# Fitting a minibinder to an Arenibacter DUF4019 protein

An exposed strand edge offers hydrogen bonds that demand precise geometry, while nonpolar side chains beside it need shelter from water. This site on the DUF4019 domain-containing protein from Arenibacter poses both problems, with helices on one side of the strand and a proline-containing loop nearby.

Target sequence: MKKSMYKYLVFLVFTGLLSCKSDPKNEKVENVQSEATVSNELKQEVIQDAKGWLGLIYDQDYSQSWDNAASLFQRAVTKEQWTQQLSGIVPPLGEVISRDVISSEYQTTLPGAPDGEYIVIQFKTSFENKNESIETVTQMKDGDQWKVSGYFIK

Starting 68-residue minibinder: SEEFLERLVEDEDSGFVPLFDEGMERAMRRAKELFERGDEASYREIERIMEVLPYPARRRIADYILRD

Backbone model:
Amino acid sequence: MKKSMYKYLVFLVFTGLLSCKSDPKNEKVENVQSEATVSNELKQEVIQDAKGWLGLIYDQDYSQSWDNAASLFQRAVTKEQWTQQLSGIVPPLGEVISRDVISSEYQTTLPGAPDGEYIVIQFKTSFENKNESIETVTQMKDGDQWKVSGYFIK
Amino acid sequence: SEEFLERLVEDEDSGFVPLFDEGMERAMRRAKELFERGDEASYREIERIMEVLPYPARRRIADYILRD
């Protein structure tokens, strides 16, 4: 299962040119943005909230990160499951060296999720033991507040 | 092409994103429609859909697209 991890060598040719980083998928993601329905000021607040939430994760306060997540997230995974998953994922990465926001997109439909209001944020993050990861933090409007409804790192 | 899809599902990831059947069905049908159109804009839209999804969802979509 995990041994298929060498797949990105298909994209290894990206090593040669900066144009690979601008592979249409990255530019198109940004160009297809649906920012028209929320202000840039709100996006910046939600980005800062996401960074704060990631701070909890990388300080290994997984319990608090679950407490602060959206109700949809809390119903889908127990605090114990969340804590257990992160305890296997986070420590091997080592410390965060850098984390830079690369996109934020407002959407009212999100693949795999109920319709609602979402801001999907992606960071380019380097860790001591893993370079150039992409962290995806999804926030949803939960009542009158924006809260994390999903997180994954690749 | 199938090579395009294989690239989108090669990267595995870690973490948690709740996935719901109704939303996944819509994403799968949408992605298959786009794949069948085959033009470059449609392929870029598939990439957008996949980029915000964790590996299990991306694999499920790719498998659905390739289903006869």

All structures and shifts in binding described here come from computation, not experiment. Each mutant is built from and compared with the working design, the best so far. Target residues are labelled as such; all others are the binder's.

## 1. F20→S + L53→W

Both changes fall in loops. F20 rests against target L72 and P114 and shares a backbone hydrogen bond with target G112, while L53 touches target P111. If this pair is engineered into the binder, the target is predicted to find it a looser partner. No reliable pose emerges, so lost aromatic packing and crowding by tryptophan remain only possibilities. The starting design stays.

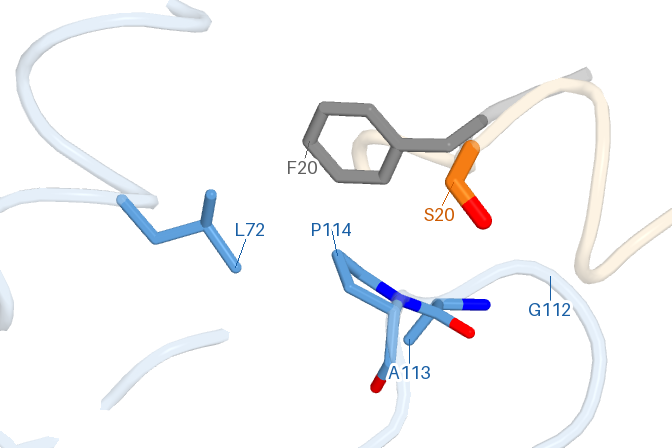
F20→S overlaid on the earlier pose near target L72, G112 and P114, with the old side chain gray, the new orange and target residues blue. Dashes in these pictures mark polar contacts in a single prediction; a bond that most other predictions lack is treated as absent in the text.

## 2. V17→L

Loop residue V17 lies against target G150 and F152. Applied to this binder, V17→L is predicted to be highly beneficial for binding. Leucine reaches target T138 and the binder shifts, bringing P18 against target L72 and L19 against target G112. The longer side chain probably seats the whole loop better. This becomes the working design.

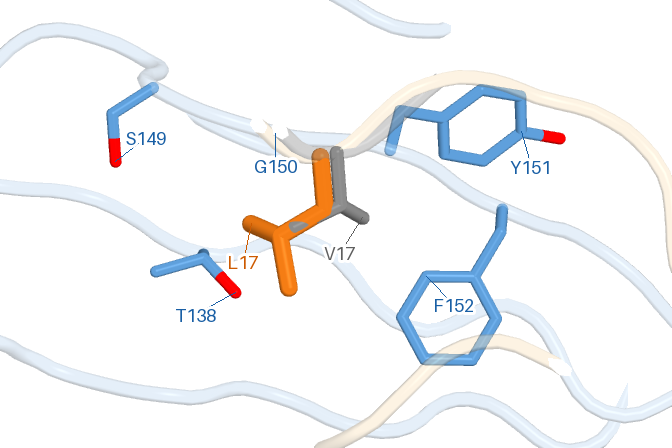
V17→L beside target T138, G150 and F152.

## 3. F20→D + G23→S + V52→L

F20 contacts target L72, G112 and P114. In the helices, G23 grazes target G112 and V52 meets target P111 and V120. The predicted binding outlook for this trio is positive, and all three are carried forward.

D20 keeps the backbone bond and touches target A113 and P114, S23 hydrogen-bonds to the backbone of target G112 and A113, and L52 meets target L110 and V120. R26 gains a salt bridge to target D115, while E51 loses a hydrogen bond to target Q122. Serine's hydroxyl plausibly suits the exposed loop backbone, but no change can be credited alone.

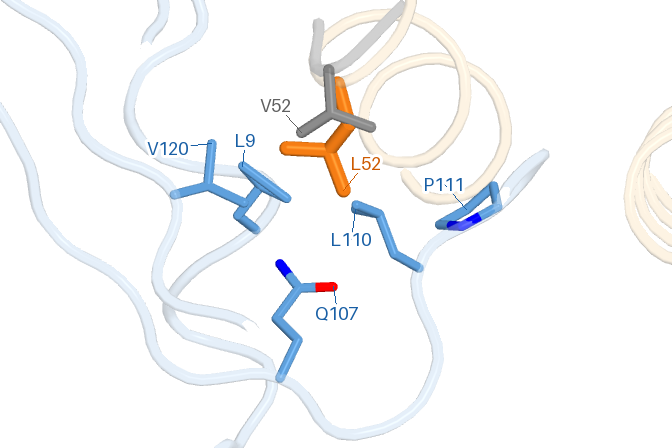
V52→L among target Q107, L110, P111 and V120.

## 4. D20→P

D20 bonds to the backbone of target G112 and lies against target A113 and P114. Modelled with the target, the D20→P mutant is seemingly a much weaker binder, with no dependable placement. Proline lacks an amide hydrogen and restricts the backbone, either of which could break that bond. D20 stays.

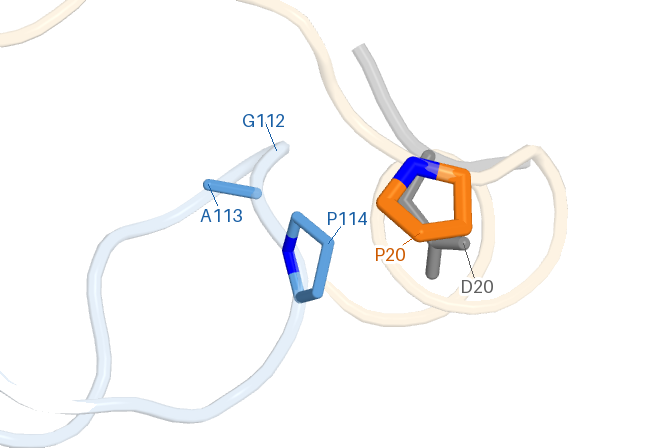
D20→P overlaid on the earlier pose beside target G112, A113 and P114.

## 5. D13→S + Y55→K

Loop residue D13 leans on target F152 and K154; helical Y55 has no lasting target contact. The double mutant probably binds better, according to the prediction, and becomes the working design.

S13 only brushes the target, and K55 finds no steady partner. S23 gains a hydrogen bond to the backbone of target L110, while L17, P18 and L52 lose some packing. These contacts neither clearly explain the gain nor assign it to either change.

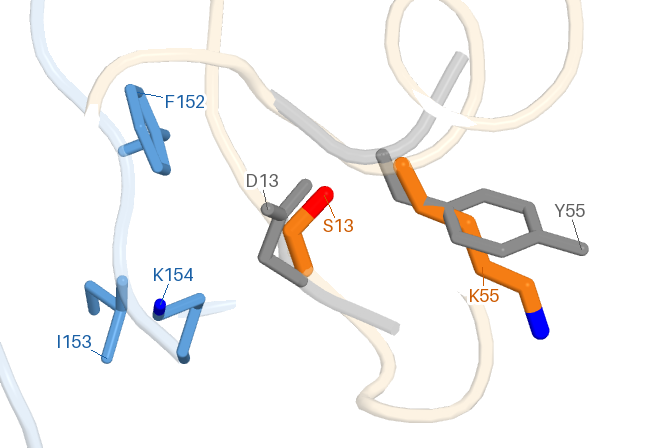
D13→S + Y55→K with target F152, I153 and K154.

## 6. S14→I + G15→F + F35→R

In the binder's strand, S14 touches target I89 and pairs with the backbone of target I153, while G15's backbone bonds to target Q85. Helical F35 makes no steady contact. Predicted engagement by this mutant wanes sharply, and it is dropped.

I14 adds packing against target I153 and F15 meets target F152, but the binder shifts. P18 leaves target F73, and S23 loses its bonds to target L110 and G112. Added bulk in the strand may displace the binder.

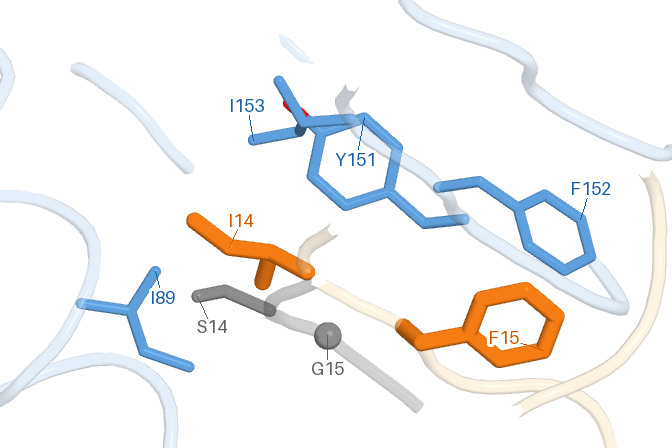
S14→I + G15→F near target I89, F152 and I153.

## 7. S14→V + G15→L + D20→I

S14, G15 and D20 hydrogen-bond through their backbones to target I153, Q85 and G112, respectively. With these changes built in, the target is expected to find the binder a far looser partner.

V14 and I20 preserve their positions' contacts, but L15 trades target Q85 for F152. The pose moves, and despite new contacts elsewhere, P18 and P54 part from target F73 and F152. Losing glycine is again a suspect, though not isolated. None is kept.

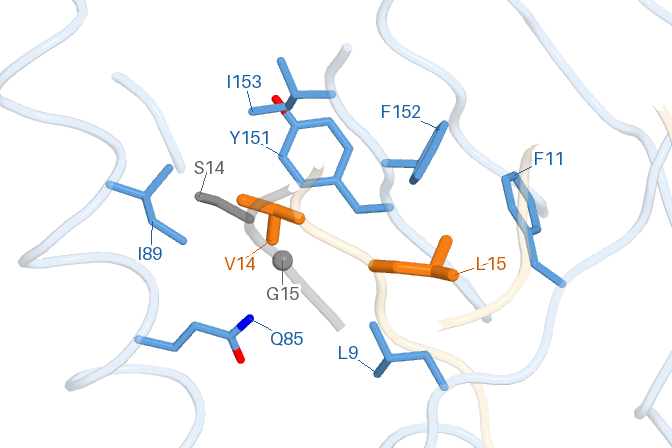
S14→V + G15→L near target Q85, I89, F152 and I153.

## 8. E12→I

Loop residue E12 only skims target I153 and K154. Here, E12→I is predicted to be strongly detrimental to binding. I12 holds no steady contact, and both G15 and S23 lose hydrogen bonds. Local contacts do not explain so large an effect; the branched, nonpolar residue may reshape the loop. E12 stays.

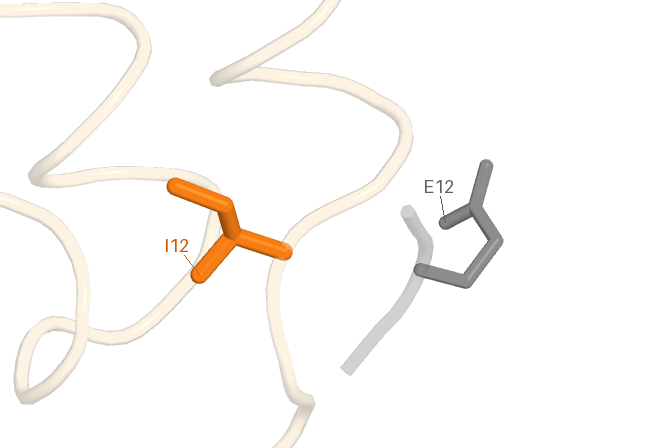
E12→I, with the old binder overlaid on the new pose and no target residue near enough to draw.

## 9. S13→P

S13, just before the strand, lightly touches target F152, I153 and K154. The computed binding outlook for S13→P is strongly negative. Those light contacts survive, but the binder shifts, losing the bonds from G15 to target Q85 and from S23 to target L110. Proline's rigidity probably distorts the entry into the strand. S13 is retained.

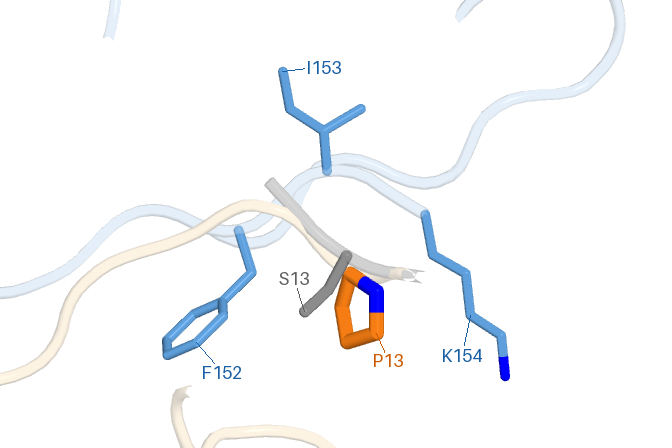
S13→P beside target F152, I153 and K154.

## 10. P18→T

Loop residue P18 nestles against F73 and A76 in a target helix. In the modelled complex, the P18→T mutant appears to be a far weaker binder, and its position is uncertain. Proline likely supplies both a nonpolar surface and a fixed bend that threonine cannot reproduce. P18 stays.

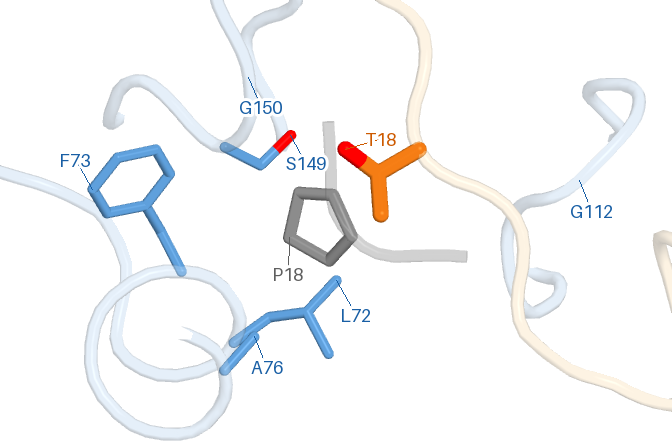
P18→T overlaid on the earlier pose near target L72, F73 and A76.

## 11. L17→F

L17 now sits loosely beside target T138, S149, G150 and F152. The L17→F mutant is predicted to bind worse. The ring contacts target L110, G112, A113, T138 and F152, yet A27 leaves target P111. Since leucine outperforms both valine and phenylalanine, this space seems to suit an intermediate size. L17 is kept.

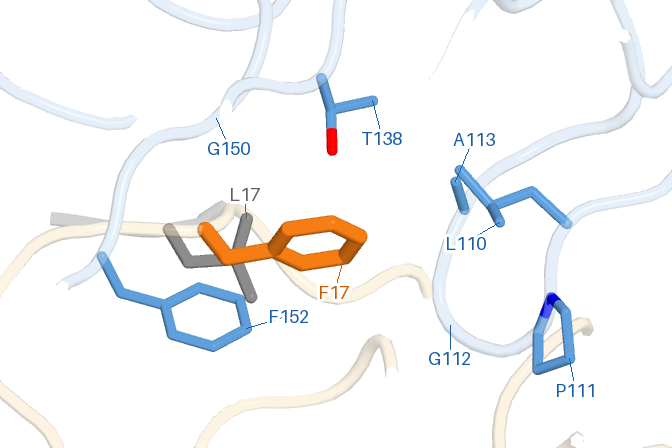
L17→F among target L110, A113, T138 and F152.

## 12. L52→F

Helical L52 grazes target Q107, L110, V120 and F152. Modelled engagement by the L52→F mutant falls steeply. F52 settles against target V120, Q122 and T136, but A27 and I49 both lose target P111. The ring may lever the binder's helices away from that loop. L52 remains.

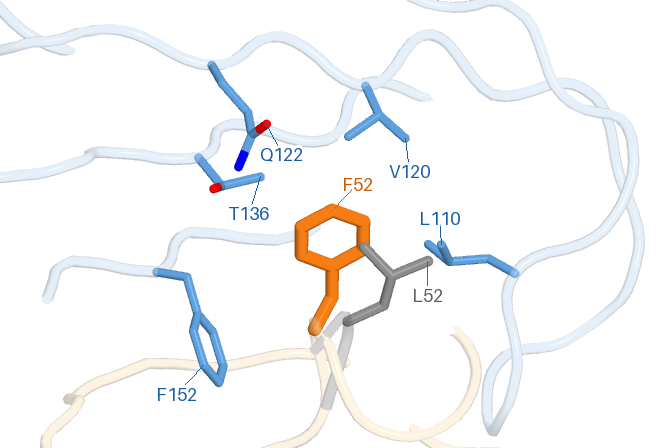
L52→F near target V120, Q122 and T136, with the old binder overlaid on the new pose.

## 13. F16→I + D20→I + P54→K

Strand residue F16 fits against target F73, A76, V77 and W82 and pairs with the backbone of target Y151. D20 bonds to target G112, and loop residue P54 touches target F152. If all three changes are made, the target is predicted to find the binder a much looser partner. No trustworthy pose results, so the cause is unresolved. None is carried forward.

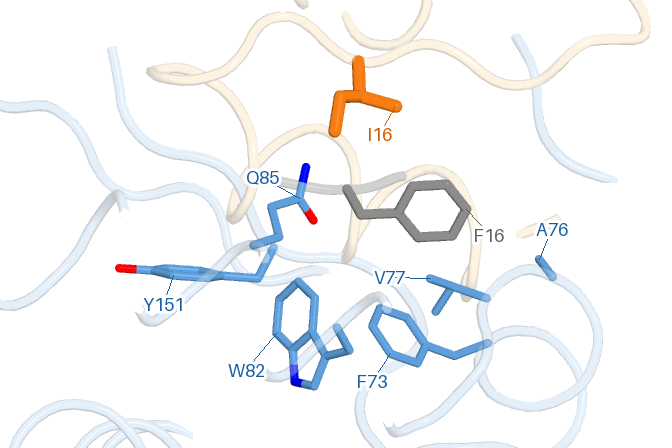
F16→I overlaid on the earlier pose among target F73, V77 and W82.

## 14. F16→I + R26→K + E51→V

F16 occupies the nonpolar patch around target W82. From the helices, R26 forms a salt bridge with target D115 and E51 brushes target Q122, F152 and K154. Together, these changes are predicted to be very detrimental to binding.

I16 keeps the backbone pairing but exchanges target A76 for Q85. K26 does not hold the salt bridge, and G15 and S23 lose hydrogen bonds. Both the aromatic ring and arginine's reach may matter. The working design stands.

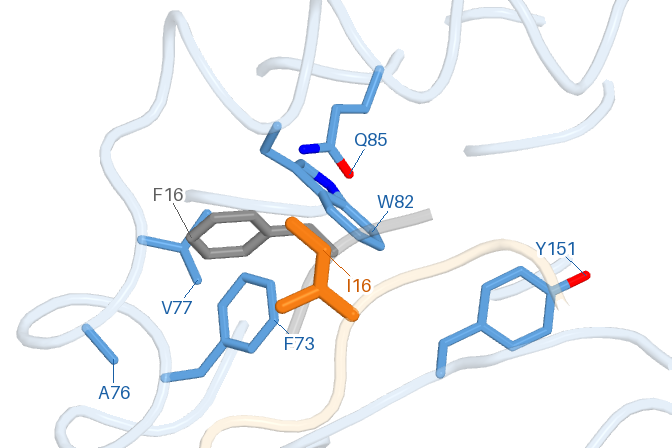
F16→I among target F73, A76, V77, W82 and Q85.

## 15. S14→I + F16→D

S14 and F16 pair with the backbone of target I153 and Y151, and also touch the target's helices. The predicted binding outlook is strongly negative. Both pairings disappear, although I14 contacts target I89 and I153, and D16 merely skims target F73 and S149. Placing a charge in a nonpolar patch is the likeliest cost, though isoleucine may contribute. Neither change is kept.

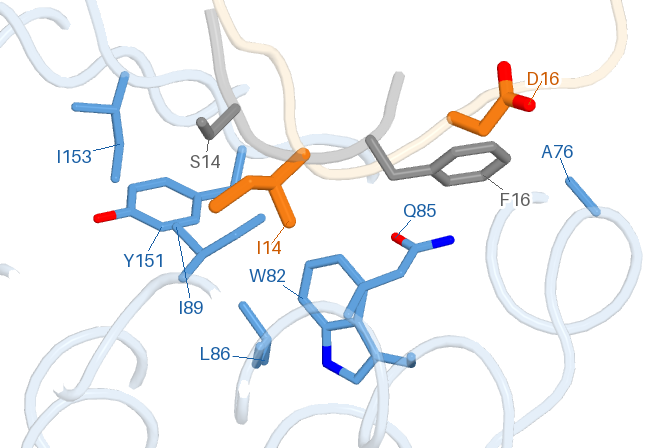
S14→I + F16→D near target W82, I89, Y151 and I153.

## 16. E12→F + G15→H + I49→A

E12 grazes target I153 and K154, G15 bonds to target Q85, and helical I49 rests on target P111. Modelled with the target, this mutant seems a much weaker binder and cannot be placed reliably. Strand crowding, an altered loop or lost helix packing could each contribute. It is set aside.

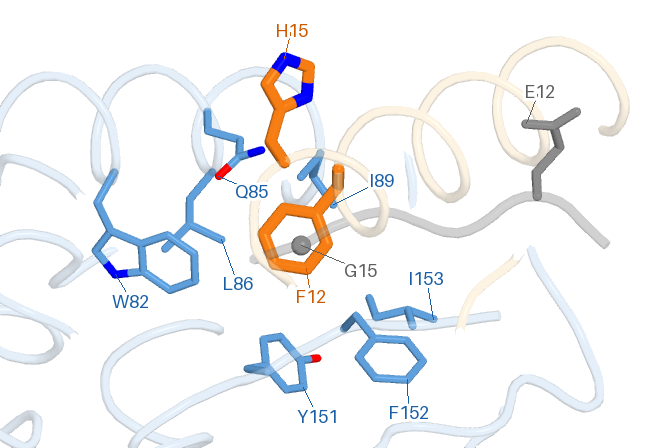
E12→F + G15→H overlaid on the earlier pose near target Q85, Y151 and F152.

## 17. S13→L + S23→W + E51→V

S13 and E51 lightly touch the target around F152, while S23 hydrogen-bonds to the backbone of target L110, G112 and A113. This mutant is expected to bind far worse, and no convincing pose is found. Tryptophan probably cannot fit where serine bonds, although its effect is not isolated. The working design is unchanged.

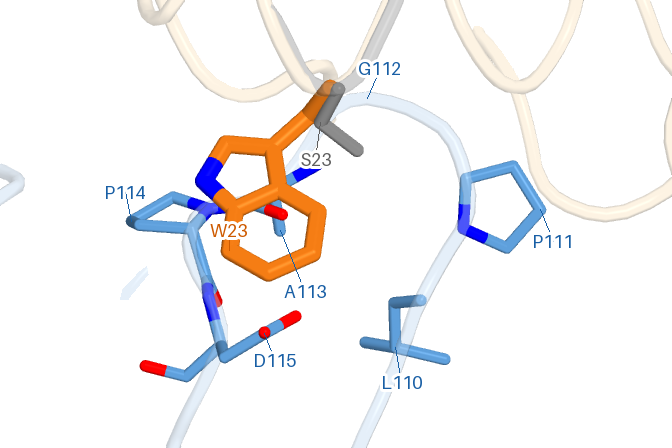
S23→W overlaid on the earlier pose beside target L110 through D115.

## What the target wants

The best design overall is mutant 5, carrying D13→S + V17→L + F20→D + G23→S + V52→L + Y55→K. It is predicted to bind far better than the starting design, with a confidently modelled interface.

Final sequence: SEEFLERLVEDESSGFLPLDDESMERAMRRAKELFERGDEASYREIERIMELLPKPARRRIADYILRD

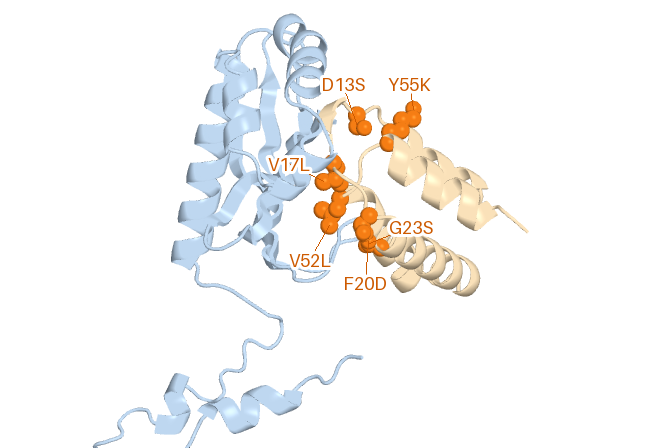
The final complex, with the target pale blue, the binder pale orange and side chains that differ from the start as orange spheres.

The predictions favor a short binder strand paired with target Y151 and I153, with small residues at 14 and 15 and aromatic F16 against the target's helices. Beyond it, they favor medium-sized, aliphatic L17 and rigid P18, both supported by single changes.

At the target's loop, they favor a residue 20 whose backbone can hydrogen-bond, a small hydroxyl side chain at 23, and R26 facing target D115. Nonpolar A27, I49 and L53 surround target P111, while P54 covers target F152.

They disfavor proline at 13 or 20, isoleucine at 12, and phenylalanine at 17 or 52. Combined changes also caution against bulk at 15 or 23 and charge at 16. Extra local packing appears to be a poor trade when it disturbs the strand's hydrogen bonds or the hold on the target's loop.